Engineer: The target is a Fido domain-containing protein: MTRYLSLAEFWYLAEHVTGINAATLIKASRVELADSALHAPQAGFGDTDFYPDAYDKAAVLACRIAWNHPLPDGNKRAAWACLLLFIDLNNGSWNDEHPVTDDAVEAMLAVAAREVDEQWFANWLRERVTFRT

The starting nanobody, numbered sequentially along its chain, is: QVQLQESGGGLVQAGGSLRLSCAASGIIVSEYFAAWYRQTPGKQRERIAIINREGRPRYVDSVKGRFTISRDDAKNTMYLQMNSLIPEDTAVYYCNLVNILGEKDEEFWGRGTQVTVSS

Predicted structure:
Amino acid sequence: MTRYLSLAEFWYLAEHVTGINAATLIKASRVELADSALHAPQAGFGDTDFYPDAYDKAAVLACRIAWNHPLPDGNKRAAWACLLLFIDLNNGSWNDEHPVTDDAVEAMLAVAAREVDEQWFANWLRERVTFRT
Amino acid sequence: QVQLQESGGGLVQAGGSLRLSCAASGIIVSEYFAAWYRQTPGKQRERIAIINREGRPRYVDSVKGRFTISRDDAKNTMYLQMNSLIPEDTAVYYCNLVNILGEKDEEFWGRGTQVTVSS
Repeated sequence: MTRYLSLAEFWYLAEHVTGINAATLIKASRVELADSALHAPQAGFGDTDFYPDAYDKAAVLACRIAWNHPLPDGNKRAAWACLLLFIDLNNGSWNDEHPVTDDAVEAMLAVAAREVDEQWFANWLRERVTFRT
Repeated sequence: QVQLQESGGGLVQAGGSLRLSCAASGIIVSEYFAAWYRQTPGKQRERIAIINREGRPRYVDSVKGRFTISRDDAKNTMYLQMNSLIPEDTAVYYCNLVNILGEKDEEFWGRGTQVTVSS
């Protein structure tokens, strides 16, 4: 059963990556855009899950946070932090050493600039992450 | 204070070459991802080349094989060698230093330099 991030977890992570307390961030942020991004991985119709694969779910989460821009600043860091938490909560592990590398920075810059799409980022994750059931 | 200053722009005929430089002060270029962007009036800035902290370059398709990004750590300067220029390369070119995913996002921009390629 997939574990999805809550708004509370989003604000906790956003506070950590920005150094700005959550109450101040909430006042300065577009909460509806954060909520939309956090729910995107579980989007579906009836019994059809639009993102059935854990890699697709992780990718859409990170991309939508980066694209929706819910925070006044630090959206790329928040997207990455949420991605790391999603992978961890869903029994994912990185195939190599530490997940923050120049490759990760380049991927997030490309995502944020709309140079690549959600499917590209899902495939980027498939090369680097293993989910266990 | 961090300052990035581009130089080497100007007017050049199609097929010609230019070398852009971005001299940095108050910051160490090799600690950042370094990039060149370009912008034409009425359009969004486009990243055309980036070099990572280890020195590995990447390019957009429209400039691959014609442009080369490089970095001279001793001079704290990055470069864009532009060969086989075409009129579509006419734009304001900006240097950019960026880090993300660390303790904080840092992004710095130069003032831009005009490149005009005549037919």

Analyst: All structures and binding changes here are computed predictions rather than observations.

Engineer: Does binding get worse or better with the binder edits R53Q and L101V?

Analyst: Most likely neither, by prediction, so the starting design remains the current lead. In CDR2, Q53 loses the salt bridge to target D102. In CDR3, the smaller V101 keeps target W80 and V105 but loses V100, A104 and M108. The pose shifts, and new contacts, including a hydrogen bond from binder N52 to target D102, may compensate.

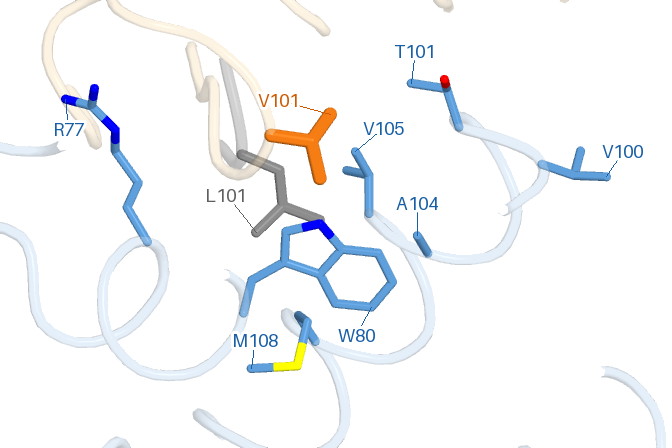
L101V near target W80, V105 and M108, with the old side chain gray, the new orange and target residues blue. Here and below, any dashes link polar atoms that lie close in one sampled model; the discussion ignores those that don't recur across predictions.

Engineer: Does F33G hurt or help binding?

Analyst: It is predicted to hurt greatly. The CDR1 ring rests against target D102, V105 and E106. Glycine probably leaves a gap there, and the mutant has no reliable pose.

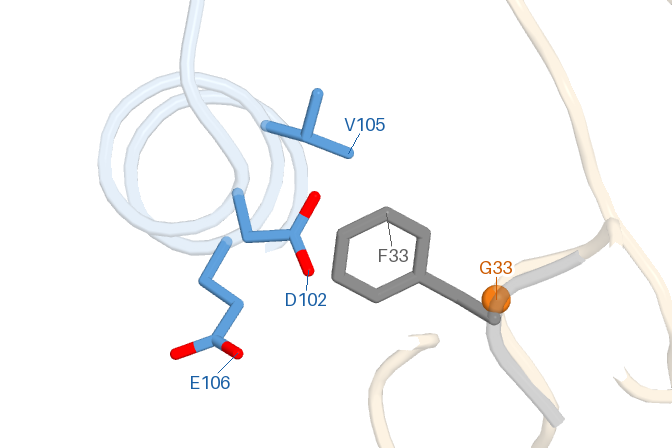
F33G laid onto the earlier pose, beside target D102, V105 and E106.

Engineer: Will K104Y let the binder engage more strongly?

Analyst: No, less strongly, in the prediction. Binder K104 only grazes target R77, and the mutant's placement is uncertain, so the contacts don't explain the loss.

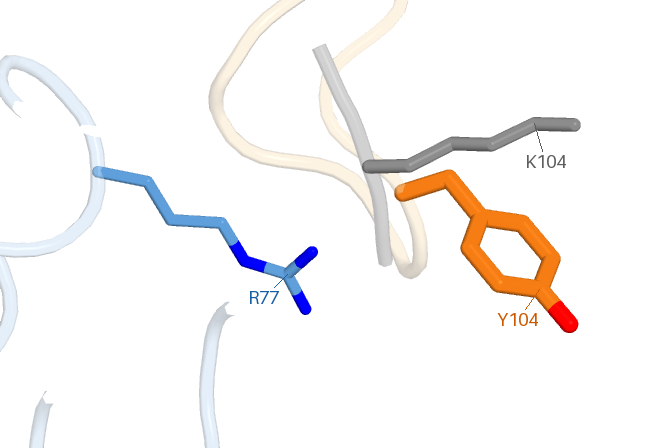
K104Y beside target R77.

Engineer: Should the mutant with N99L and E103P bind worse than the current lead?

Analyst: No, predicted binding is about the same, and neither edit is kept. Binder position 99 makes no lasting contact either way, and P103 preserves the backbone hydrogen bond to target R77.

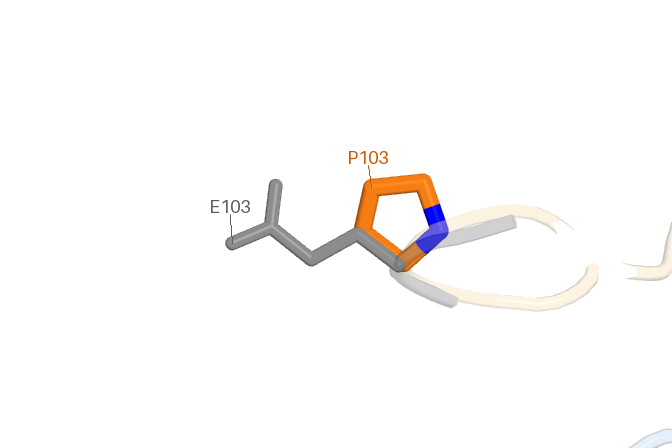
E103P, with no target residue close enough to draw.

Engineer: Evaluate N52D: better binder, worse binder, or equivalent?

Analyst: A worse binder, as modelled. Binder N52 brushes target D102 and E106. The mutant can't be placed reliably, but those acids would plausibly repel aspartate.

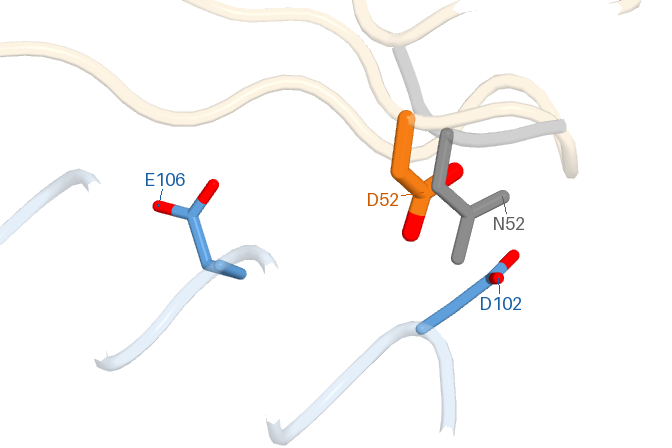
N52D near target D102 and E106.

Engineer: Does binding get worse or better with F33M and R53E?

Analyst: Far worse, the prediction says, with no dependable pose. The ring against target D102, V105 and E106 goes, and an acid replaces the arginine paired with D102. Repulsion is plausible, though neither edit is isolated.

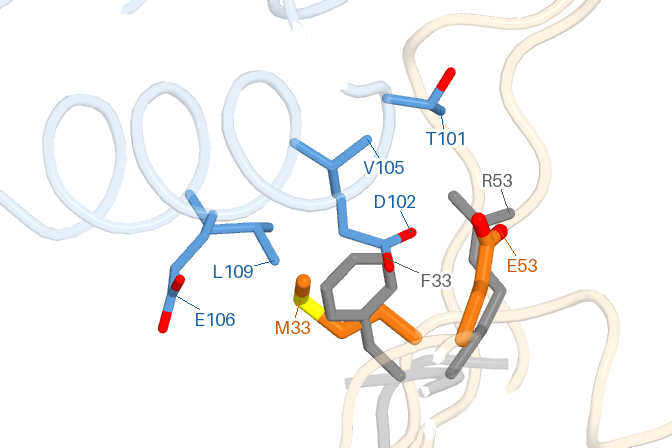
F33M and R53E near target D102, V105 and E106.

Engineer: Say whether F33L with I100T hurts or helps.

Analyst: It helps predicted binding, and this becomes the current lead. Binder L33 keeps only target E106, while binder T100 keeps target K76 and L109 but loses V105. Binder E54 also stops sitting near the like-charged target D102. That relief may outweigh the lost packing, but neither edit can take the credit alone.

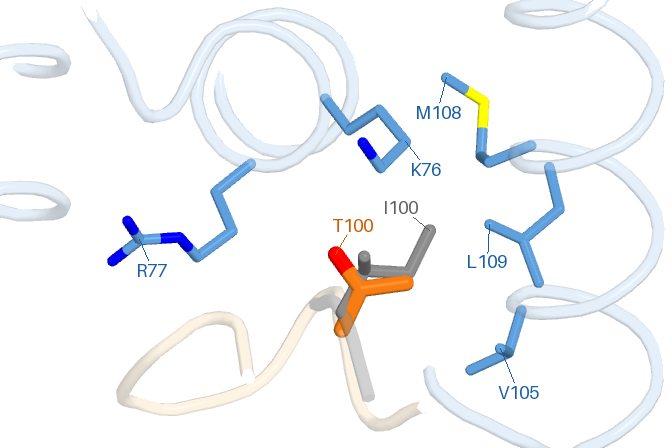
I100T near target K76, V105 and L109.

Engineer: Will E103P alone make it engage more strongly?

Analyst: No, it is expected to engage far less strongly. Binder E103 has a backbone hydrogen bond to target R77, and the mutant's pose is unresolved. Proline may constrain the loop badly here. Its earlier tolerance could reflect the accompanying N99L or the different background.

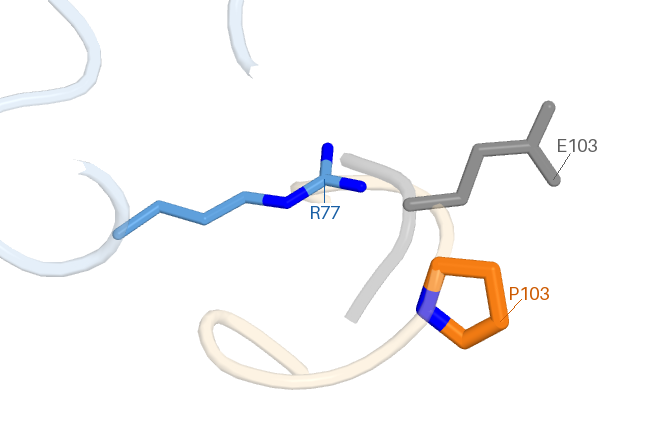
E103P beside target R77.

Engineer: Should I50V with R58K bind worse than the current lead?

Analyst: Yes, far worse as computed, with no trustworthy placement. Binder I50 just reaches target E106, while binder R58 forms salt bridges with target D103 and E106. Lysine keeps the charge but may not span both acids as arginine's broad tip does. The shorter valine could also contribute.

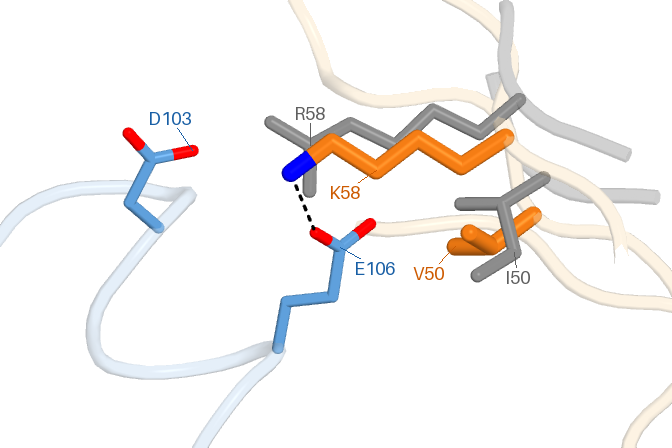
R58K and I50V near target D103 and E106.

Engineer: Evaluate I28T with N52H: better, worse, or equivalent?

Analyst: A better binder by prediction, so both edits join the current lead. Binder N52 lay against target D102. Histidine keeps that contact, adds target D103 and hydrogen-bonds to E106. Binder L33 moves from target E106 to D102, and binder I50 settles against target E106. Position 28 has no steady contact, so histidine is the likelier contributor, though that isn't isolated.

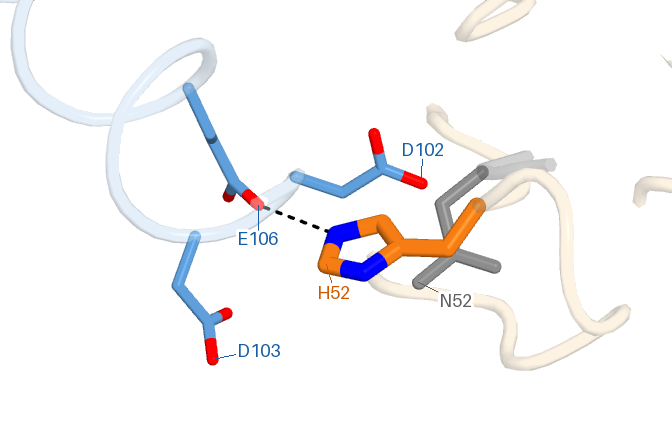
N52H among target D102, D103 and E106.

Engineer: Does binding get worse or better with L101T?

Analyst: Far worse, as predicted, and the pose becomes uncertain. Binder L101 nestles among target K76, W80, A104, V105 and M108. Threonine is probably too polar for this largely hydrophobic patch, since similarly sized valine was tolerated alongside R53Q.

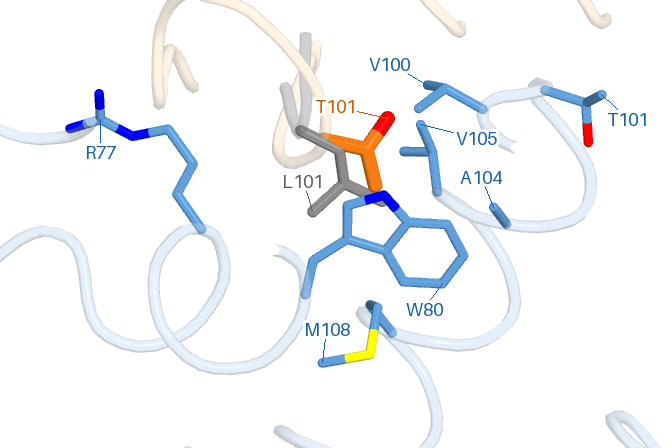
L101T near target W80, A104, V105 and M108.

Engineer: Does D105S hurt or help?

Analyst: It hurts modelled binding badly. Binder D105 lies against target R77, which serine hardly reaches, and binder R58 loses its packing against target E106. Removing a negative charge beside the target's arginine probably matters too.

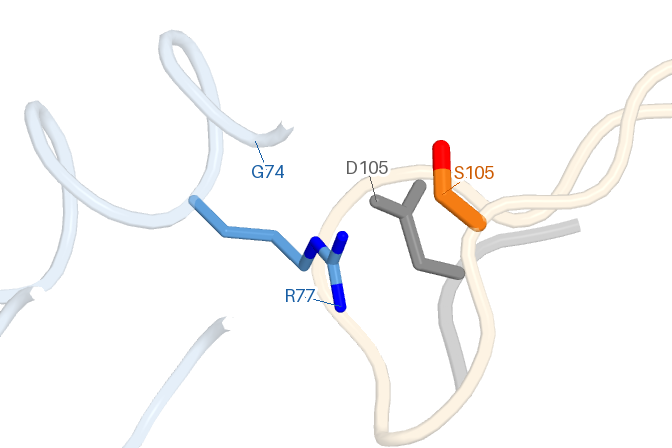
D105S near target G74 and R77.

Engineer: Will E54D with L101Y give stronger engagement?

Analyst: No, predicted engagement is far weaker. Binder Y101 keeps target V105 and hydrogen-bonds to D102, but loses K76, W80, A104 and M108, suggesting that tyrosine doesn't fit leucine's niche. Binder D54 remains an acid at the edge of target D102, and its share is unknown.

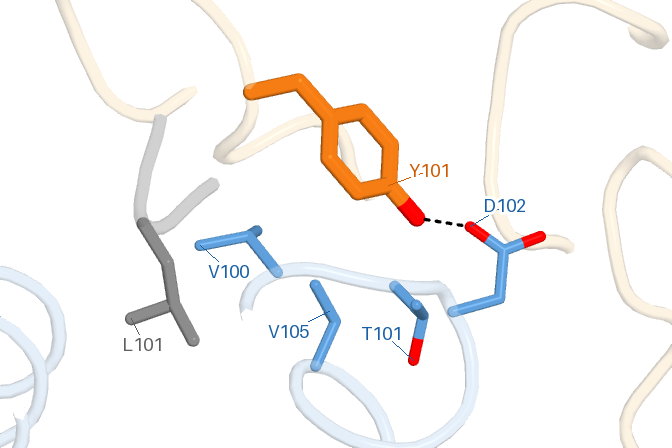
L101Y near target D102 and V105, with the old binder laid onto the new pose.

Engineer: Should L33M bind worse than the current lead?

Analyst: No, about the same is expected, so leucine stays. Both flexible hydrophobic side chains touch target D102 and V105, and methionine adds E106 without evident benefit.

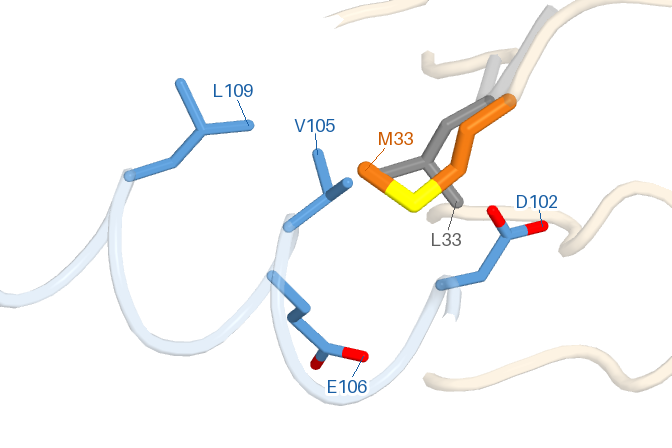
L33M near target D102, V105 and E106.

Engineer: Evaluate R53H with T100D: better, worse, or equivalent?

Analyst: A far worse binder in the prediction, without a convincing pose. Binder R53 holds target D102 through packing, a salt bridge and a backbone hydrogen bond, while binder T100 now rests on target V105. Mostly neutral histidine would weaken the charge pairing, and aspartate would put a charge against valine. Either could be responsible.

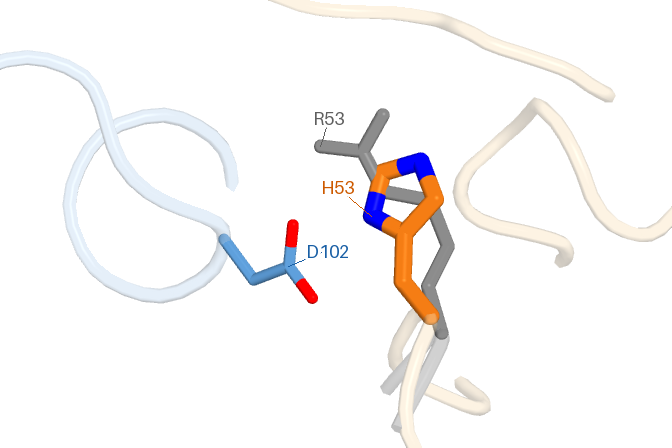
R53H beside target D102.

Engineer: Does binding get worse or better with T100R?

Analyst: Far worse, as computed. Arginine only skims target V105, where threonine packed, and neighbouring binder L101 loses target A104. A long, charged side chain seems to disturb this hydrophobic contact.

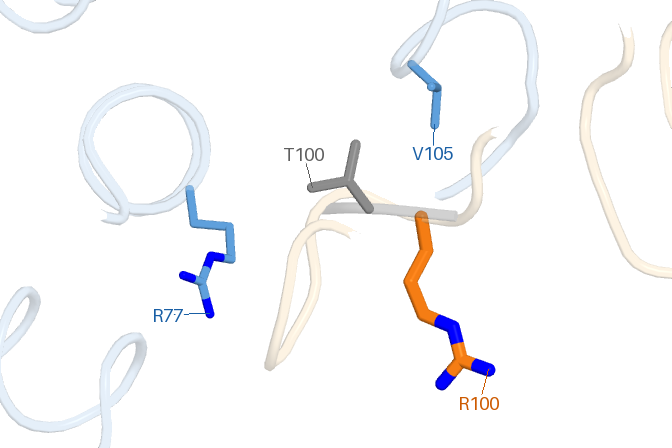
T100R near target R77 and V105.

Engineer: Say whether H52N with T100P hurts or helps.

Analyst: It is predicted to hurt severely, leaving no clear pose. The binder gives up the histidine that touches target D102 and D103 and hydrogen-bonds to E106. Proline, replacing the threonine against target V105, may also distort CDR3.

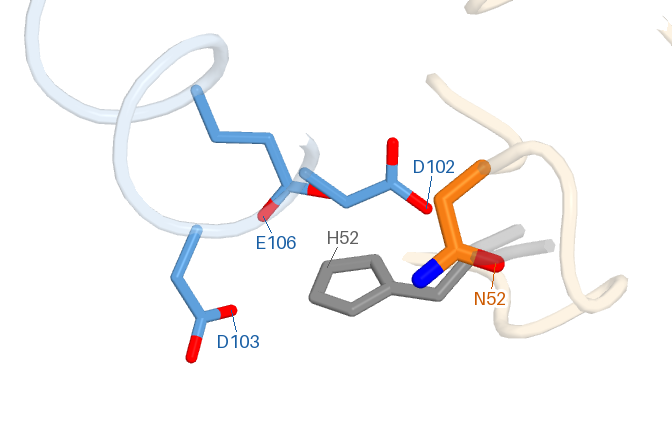
H52N near target D102, D103 and E106.

Engineer: Will N99L alone let the binder engage more strongly?

Analyst: Yes, more strongly as modelled, and it joins the current lead. Neither side chain steadily touches the target. Binder R47 loses its salt bridge to target E115, and binder T100 loses target V105, so the contacts don't explain the gain.

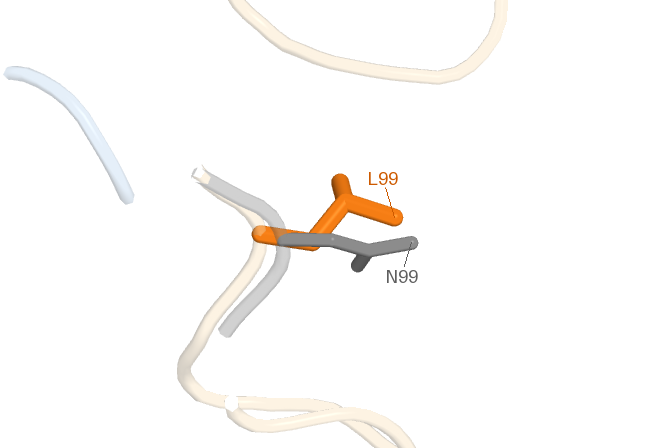
N99L, with no target residue close enough to draw.

Engineer: Which design is best overall?

Analyst: The one carrying I28T, F33L, N52H, N99L and I100T. It is predicted to bind far better than the start, with a confidently modelled interface: QVQLQESGGGLVQAGGSLRLSCAASGITVSEYLAAWYRQTPGKQRERIAIIHREGRPRYVDSVKGRFTISRDDAKNTMYLQMNSLIPEDTAVYYCNLVLTLGEKDEEFWGRGTQVTVSS

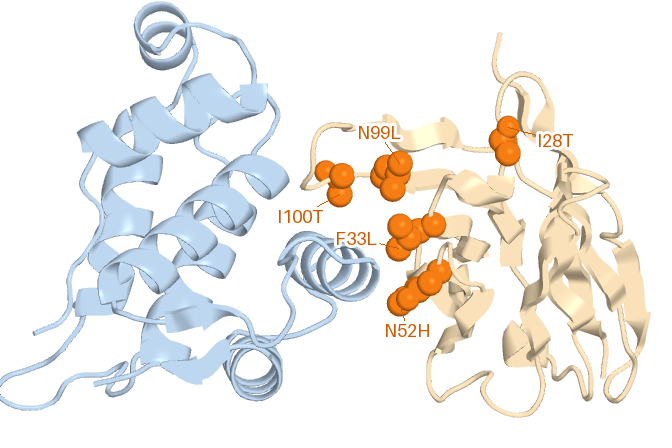
The final complex, target pale blue and binder pale orange, with side chains changed from the start as orange spheres.

Engineer: What does this target want from a binder?

Analyst: The predictions favor positive charges and hydrogen-bonding partners facing the target's acidic D102, D103 and E106. Binder R53, R56, R58 and framework R47 supply the salt bridges, and H52 touches all three acids.

They also favor hydrophobic side chains of moderate size: binder L101 against target W80, A104, V105 and M108, binder V98 against target L109, and leucine or methionine at binder position 33. Aspartate is preferred at binder position 105, beside target R77, and leucine at binder position 99 despite its lack of steady contact.

On the binder, they disfavor glycine at 33, aspartate at 52, arginine at 100, threonine at 101, tyrosine at 104, serine at 105 and proline introduced alone at 103. Glutamate at 53, lysine at 58, aspartate or proline at 100 and tyrosine at 101 are also suspect, though that evidence comes only from paired edits.